A nanobody against ribonuclease VapC, one substitution at a time

A tryptophan on a helix was the landmark of this site on the bacterial ribonuclease VapC, its broad ring offering a surface for several binder side chains to lie against. All structures and effects on binding described here were a prediction model's presumably reasonable guesses, not measurements.

The target sequence was: MRVLLDTSVIVPALRGQQTLWERLQDVESAYLCVPVLAELLTGALRASNPPEAIAAVRQFASRFPPVLPCDEQTAALYAEIESHLRQQGTPIPVNDLWIAAVARQHHLLLATRDAHYERIPQLQVEVW

The starting nanobody was: QVQLQESGGGLVQPGGSLRLSCAASGSISSMLNMGWYRQPPGKQREWVATIIIGGLTFYADSVKGRFAISRDNAKNTVYLQMNDLKPEDTAVYYCNAVKDFRESWGQGTQVTVSS

Co-folded model of the target and the binder:
Amino acid sequence: MRVLLDTSVIVPALRGQQTLWERLQDVESAYLCVPVLAELLTGALRASNPPEAIAAVRQFASRFPPVLPCDEQTAALYAEIESHLRQQGTPIPVNDLWIAAVARQHHLLLATRDAHYERIPQLQVEVW
Amino acid sequence: QVQLQESGGGLVQPGGSLRLSCAASGSISSMLNMGWYRQPPGKQREWVATIIIGGLTFYADSVKGRFAISRDNAKNTVYLQMNDLKPEDTAVYYCNAVKDFRESWGQGTQVTVSS
């Protein structure tokens, strides 16, 4: 099982929740994507010592496979997902659209605390 | 498999200080998370503090400003400096580490805060 980690499962683990580590024992590989890294770096900029916090986030990310980027295929999937959710009257935040698009692009299971991803067609979601 | 050994627990008066140590059997420089948890008498284990790879730290609200987690990569040891101790801090303190996405736990060290 190959997973894409949403920020919502990463941040609680840094604050002592053990769900992430328990679930990762059964995972073949875990990935980060650029939108998730952006959220972590944004949080680091609000820390008391931002340069140290940014360096720590980058070092944390380095323990995973190379961070998955957003490209033209990602943009096409983003547009499809956004259009579908708009037609259903169930929009989600823009950054979550990018995360979902990366997960679909790479056929990854999205691990998240946010159930709103479950509305997205052709996306495997586990709420952790 | 990483082995963890806590030390430094004991009996202390309210307002006192203790420094806990967690010695690891291998290098801690590659560990994603290291942290401290505690189990008060008759209660569930609760999170106290985390230090991630790269040195960023996080604290439970109940200990912020009183406790400090740190690491010494040369000694493969994580520390918990506990200041201004309160009776509520009485617990068995456990060290935890995450390496290769797998958790390891120490055996625990008793901290007792009483007059």

Residues were numbered sequentially along each chain, not by an antibody scheme. The tryptophan, target Trp21, was surrounded by binder Leu32 and Asn33 from the first binding loop, CDR1, and by Val98 and Glu103 from CDR3. CDR2 covered target Leu14 and Arg15 and the helix running through Ala53 to Arg63, while framework residues met target Arg15, Gly16 and Gln18. A script chose each substitution and applied it to the running best, initially this starting design.

Round 1 made p.Thr50Tyr in CDR2. Judged against the running best, the variant's predicted hold on the target was far looser. Binder Thr50 had rested against target Leu14 and hydrogen-bonded to its backbone, whereas the tyrosine variant could not be placed reliably. Tyrosine also has a hydroxyl, but at the far end of a large ring, so it probably could neither fit the space nor keep the bond.

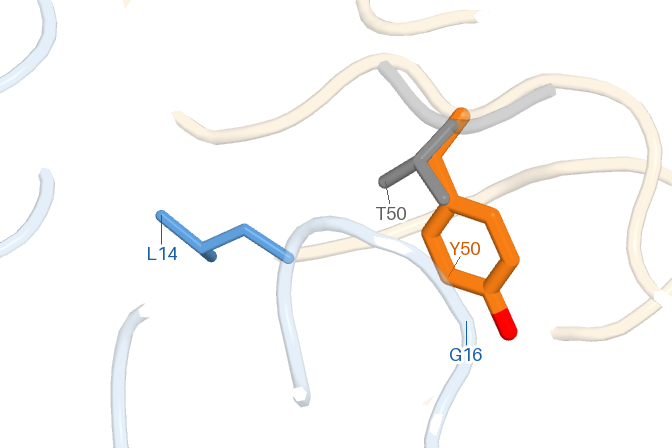
The p.Thr50Tyr variant is laid onto the earlier pose beside target Leu14 and Gly16, with the old side chain gray, the new one orange and target residues blue. Throughout, dashed lines are the polar contacts of just the one model drawn; only those that persist from model to model count as bonds in the text.

Round 2 made p.Arg102Thr in CDR3. The binder bearing it was predicted to underperform the running best by a wide margin. Binder Arg102 had only grazed target Gln25, yet with threonine no dependable binding arrangement emerged. So faint a contact did not explain the loss, although a beta-branched residue might have altered the loop's shape.

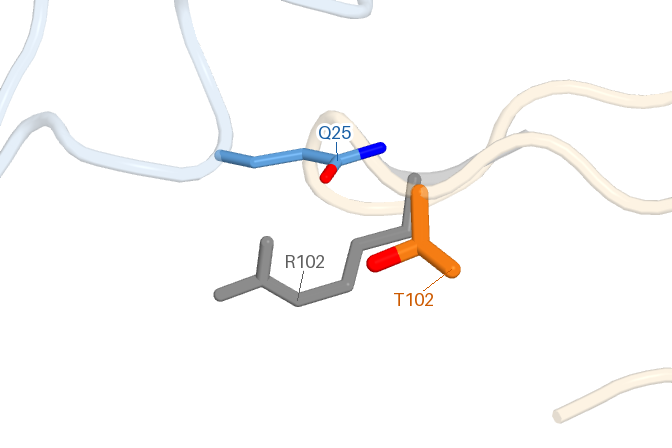
The p.Arg102Thr variant is laid onto the earlier pose near target Gln25.

Round 3 made p.Glu103Asp in CDR3. Its computed consequence for complex formation was a large loss. Binder Glu103 had hydrogen-bonded to target Gln18 and lain against both Gln18 and Trp21, close to the like charge of target Glu22. With aspartate, the binder's position became uncertain. A side chain one carbon shorter plausibly kept the repulsion while losing the reach for the useful contacts.

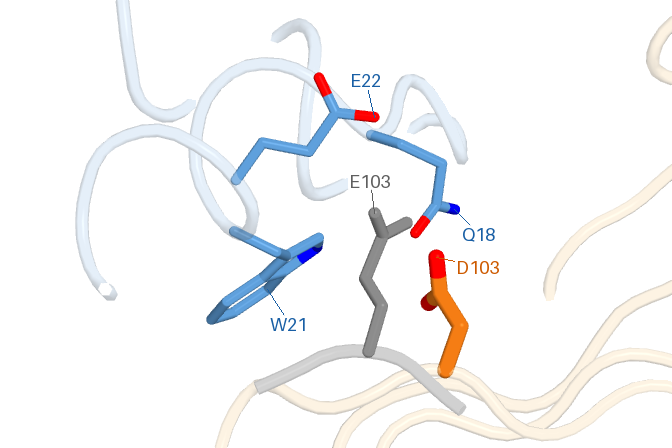
The p.Glu103Asp substitution is shown with target Gln18, Trp21 and Glu22.

Round 4 made p.Ser30Arg in CDR1. Compared with the running best, the modelled grip was much looser. Binder Ser30 had only brushed target Arg63, and the variant yielded no trustworthy complex. Bringing a long, positively charged side chain toward another arginine may have caused repulsion.

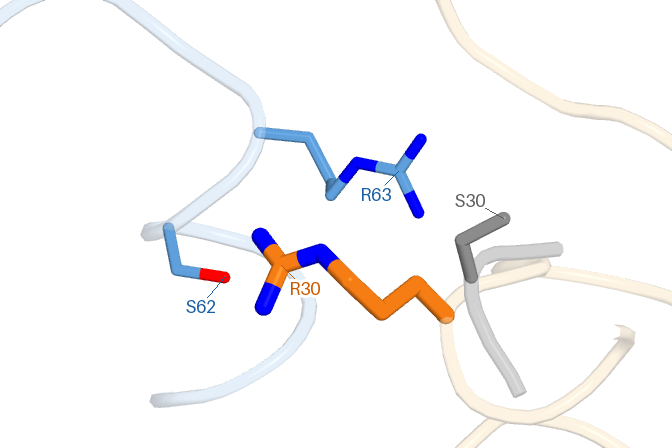
The p.Ser30Arg substitution is shown with target Ser62 and Arg63.

Round 5 made p.Glu103Gln in CDR3. The binder carrying it outperformed the running best in the prediction. Like the glutamate, binder Gln103 hydrogen-bonded to target Gln18 and lay against Trp21, though it no longer packed against Gln18. Framework Tyr37 also gained a hydrogen bond to target Gln18. Glutamine has glutamate's length without its charge, so relief of the repulsion from target Glu22 was a likely explanation. This variant became the running best.

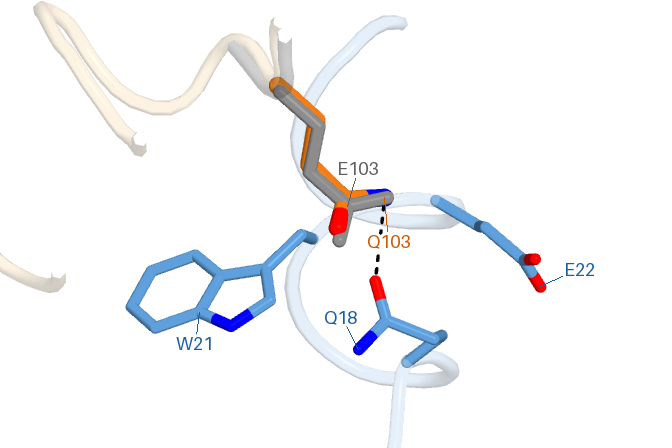
The p.Glu103Gln substitution is shown with target Gln18, Trp21 and Glu22.

Round 6 made p.Phe58Leu in CDR2. The predicted effect on complex formation was a loss. Binder Phe58 had leaned on target Leu14 and Arg15, and leucine reached the same partners. The difference presumably lay in the quality of contact, since a flat aromatic ring offers neighbouring leucine and arginine residues more surface than a small branched chain does.

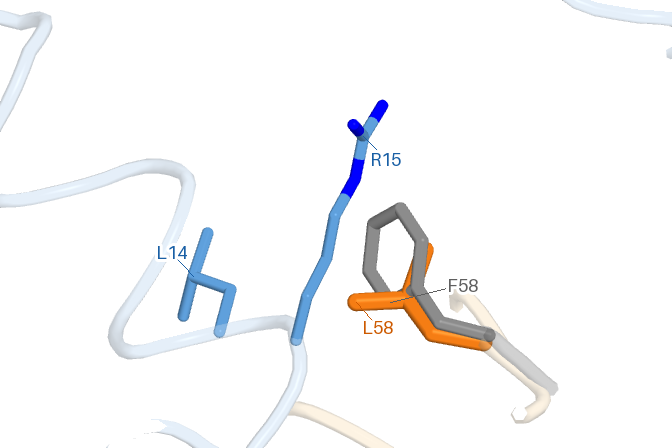
The p.Phe58Leu substitution is shown with target Leu14 and Arg15.

Round 7 made p.Ser30Gln in CDR1. Judged against the running best, the expected hold was neither appreciably firmer nor looser. Where serine had hardly reached target Arg63, binder Gln30 lay against it and formed a hydrogen bond. At the edge of an interface, such a bond may only repay the cost of shedding water and immobilizing a flexible side chain. Serine was retained.

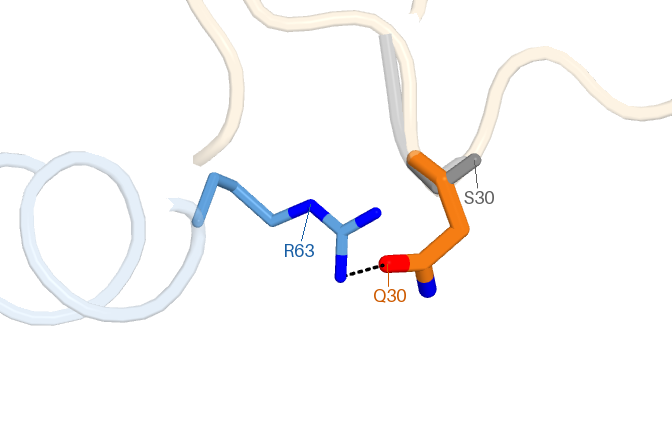
The p.Ser30Gln substitution is shown with target Arg63.

Round 8 made p.Phe58Met in CDR2. The resulting binder was predicted to underperform the running best. Methionine kept phenylalanine's contact with target Leu14 but lost Arg15. New contacts appeared elsewhere without making up the difference: the backbone of binder Ser30 hydrogen-bonded to target Arg63, and binder Phe101 and Arg102 met target Ala30 and Gln25, respectively. Together with the leucine result, this suggested that position 58 benefited from the ring itself, beyond simple hydrophobicity.

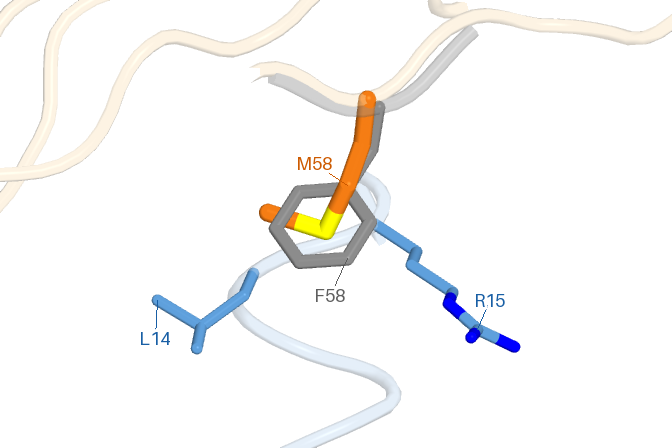
The p.Phe58Met substitution is shown with target Leu14 and Arg15.

Round 9 made p.Ile53Phe in CDR2. For complex formation, the computed result was a heavy loss. Binder Ile53 had nestled against target Gln59, Phe60 and Arg63, while the phenylalanine variant found no convincing position. That helical surface probably accommodated a compact branched side chain more easily than a longer, rigid ring.

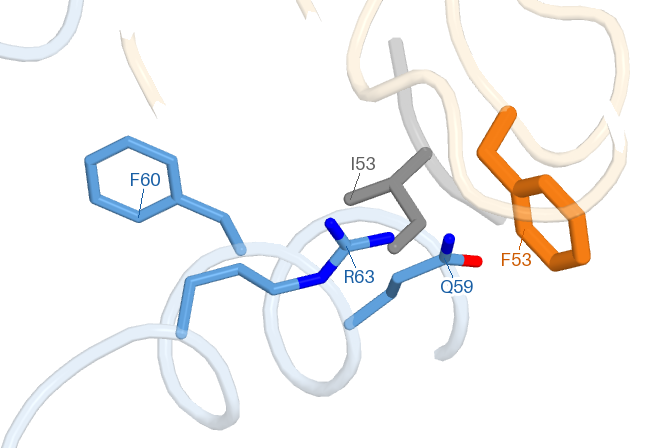
The p.Ile53Phe substitution is shown with target Gln59, Phe60 and Arg63.

Round 10 made p.Asn33Glu in CDR1. Relative to the running best, the predicted hold was far weaker. In the running best, binder Asn33 lay against target Trp21, and with glutamate the complex could not be modelled with confidence. Burying a carboxylate beside a largely nonpolar ring would strip away its water with little compensation, a plausible source of the penalty.

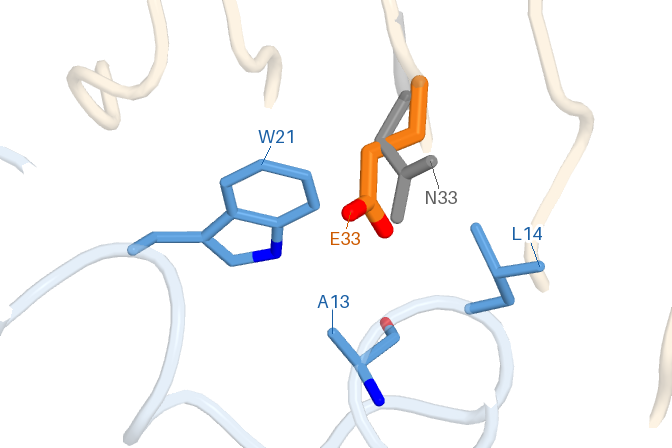
The p.Asn33Glu variant is laid onto the earlier pose beside target Ala13, Leu14 and Trp21.

Round 11 made p.Ser30Pro in CDR1. The binder bearing it fell far short of the running best in the prediction. Serine's glancing contact with target Arg63 offered little to lose, yet the variant had no reliable placement. Proline restricts the backbone and removes its amide hydrogen, so it may have distorted the loop that presented binder Leu32 and Asn33.

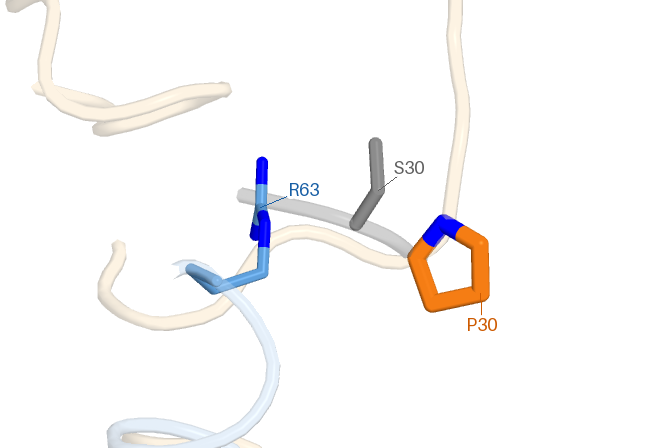
The p.Ser30Pro substitution is shown with target Arg63.

Round 12 made p.Leu32Met in CDR1. It made essentially no difference to predicted complex formation. Binder Leu32 had bridged target Trp21, Phe60 and Arg63, and methionine kept these partners while also reaching Phe64. The added contact was perhaps offset by the cost of ordering a more flexible chain. Leucine stayed in the running best.

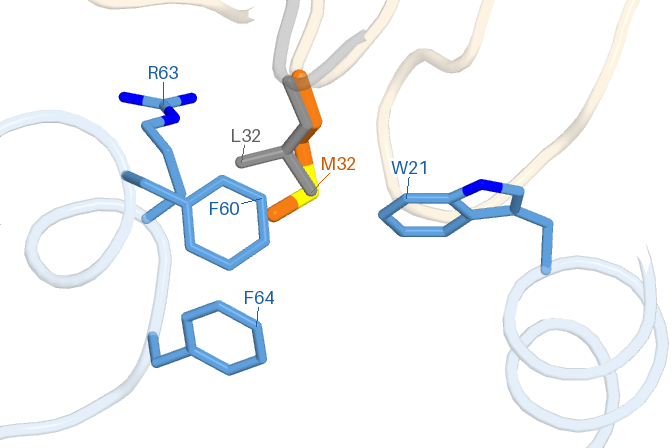
The p.Leu32Met substitution is shown with target Trp21, Phe60, Arg63 and Phe64.

Round 13 made p.Gly54Leu in CDR2. Set against the running best, the computed hold was much looser. The backbone of binder Gly54 had hydrogen-bonded to target Gln59, and leucine left the binding arrangement unresolved. Glycine permits close approach and unusual backbone angles, either of which a bulky side chain could have prevented.

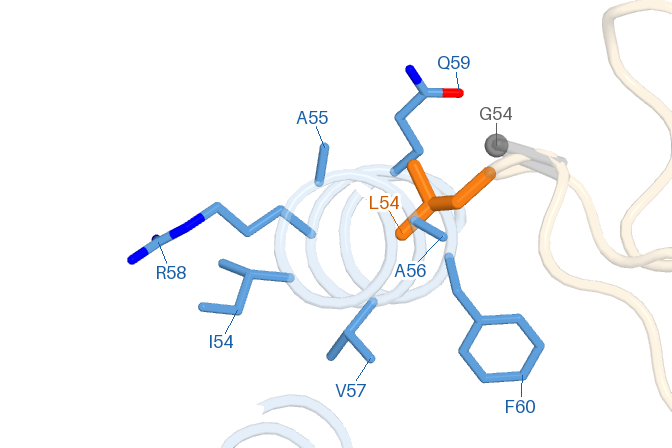
The p.Gly54Leu variant is laid onto the earlier pose beside target Ile54 through Phe60.

Round 14 made p.Ile53Tyr in CDR2. This binder was predicted to underperform the running best severely. Isoleucine's fit against target Gln59, Phe60 and Arg63 again gave way to an uncertain complex. Tyrosine and phenylalanine fared alike, which pointed to their shared ring, more than the hydroxyl, as the likely difficulty.

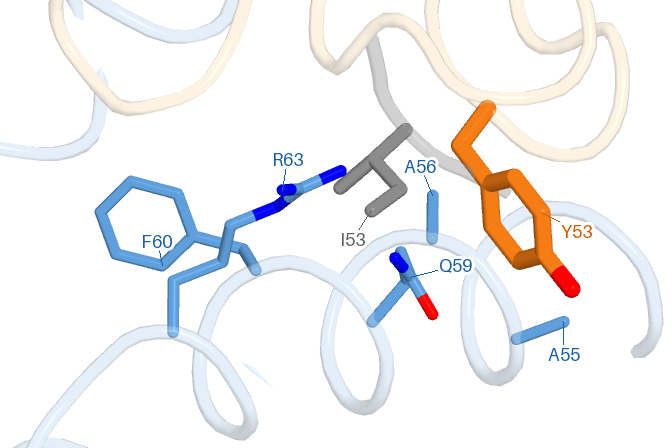
The p.Ile53Tyr substitution is shown with target Ala55, Ala56, Gln59, Phe60 and Arg63.

Round 15 made p.Asn33Leu in CDR1. Its modelled consequence for complex formation was a large gain. Binder Leu33 lay against target Trp21, as asparagine had, and binder Ile52 picked up a contact with target Ala56. Leucine is close to asparagine in size and shape but nonpolar, so it probably covered the tryptophan without the cost of burying a polar group, a reading consistent with the glutamate result. Asparagine's initial hydrogen bond to the backbone of target Ala13 was already absent from the running best. The variant, now carrying Leu33 and Gln103, became the running best.

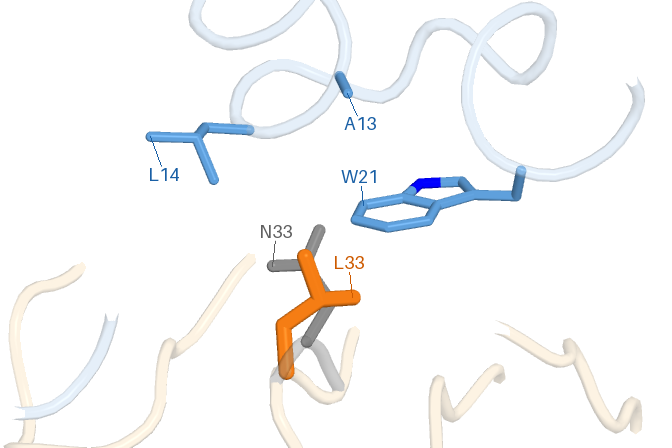
The p.Asn33Leu substitution is shown with target Ala13, Leu14 and Trp21.

Round 16 made p.Gln103Glu in CDR3, restoring the original residue. Judged against the running best, the predicted hold was far looser. Binder Gln103 had hydrogen-bonded to target Gln18 and touched Trp21, but the nanobody now shifted, and Glu103 lay against target Gln59 instead. The hydrogen bonds from binder Tyr37 to target Gln18 and from binder Gly54 to target Gln59 disappeared, as did the contact between binder Ile52 and target Ala56. This supported the inference that negative charge near target Glu22 was unwelcome, even with binder Leu33 present.

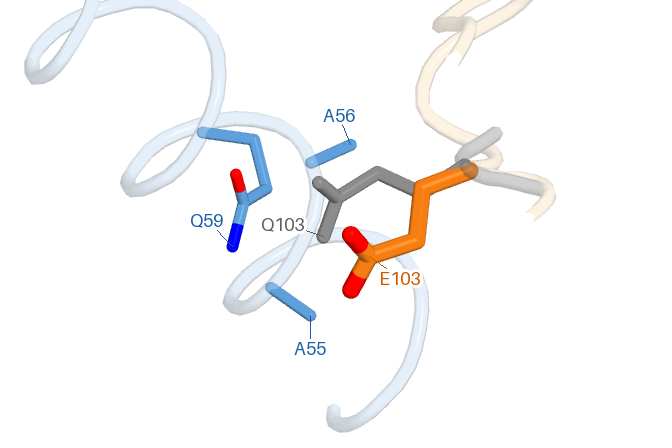
The p.Gln103Glu substitution is shown with the old binder laid onto the new pose, beside target Ala55, Ala56 and Gln59.

Round 17 made p.Phe101Arg in CDR3. The binder bearing it was predicted to perform far below the running best. Binder Phe101 had covered target Leu24 and Phe64, and the arginine variant gave no credible placement. That hydrophobic patch presumably suited an aromatic ring much better than a charged group needing water or a polar partner.

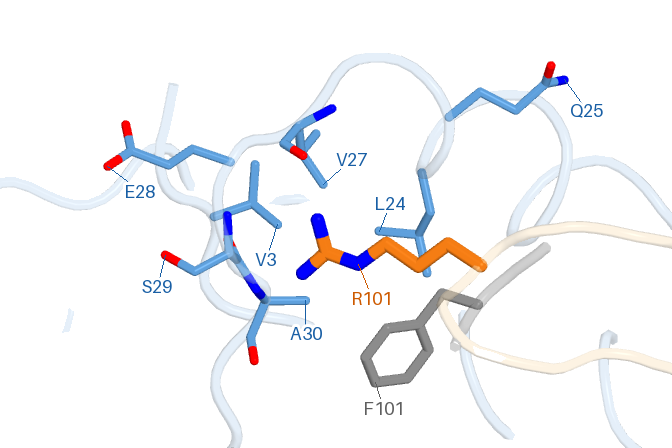
The p.Phe101Arg variant is laid onto the earlier pose near target Val3, Leu24, Gln25 and Val27 through Ala30.

The best design overall came from round 15 and combined p.Asn33Leu with p.Glu103Gln. It was predicted to bind far better than the starting nanobody, and its interface was modelled with confidence.

Its sequence was: QVQLQESGGGLVQPGGSLRLSCAASGSISSMLLMGWYRQPPGKQREWVATIIIGGLTFYADSVKGRFAISRDNAKNTVYLQMNDLKPEDTAVYYCNAVKDFRQSWGQGTQVTVSS

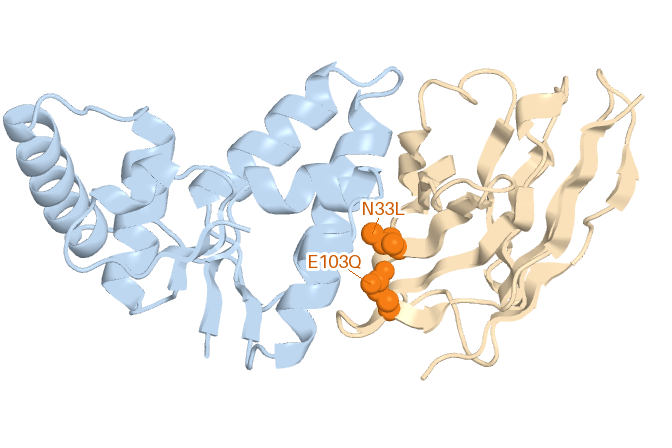
The whole final complex is shown with the target pale blue, the binder pale orange and the side chains changed by p.Asn33Leu and p.Glu103Gln as orange spheres.

Taken together, the predictions favored a binder that surrounded target Trp21 with uncharged, mostly hydrophobic side chains. Binder Leu32, Leu33 and Val98 supplied that cover, with methionine comparable at 32, and Phe101 extended it over target Leu24 and Phe64. At binder position 103 they favored a neutral amide long enough to hydrogen-bond to target Gln18. In CDR2 they favored a small hydrogen-bonding threonine at 50, a compact isoleucine at 53, glycine at 54 and an aromatic ring at 58. Binder Tyr37, Trp47, Ile52, Leu56 and Trp105 also formed part of the interface but, like Val98, were never varied, so their preferences remained untested.

The predictions disfavored negative charge at binder positions 33 and 103, arginine at 101, added bulk at 50, 53 and 54, and leucine or methionine at 58. They also argued for care where contact was minimal: binder position 102 did far better with arginine than with threonine, and position 30 accepted neutral, polar serine or glutamine but neither arginine nor proline.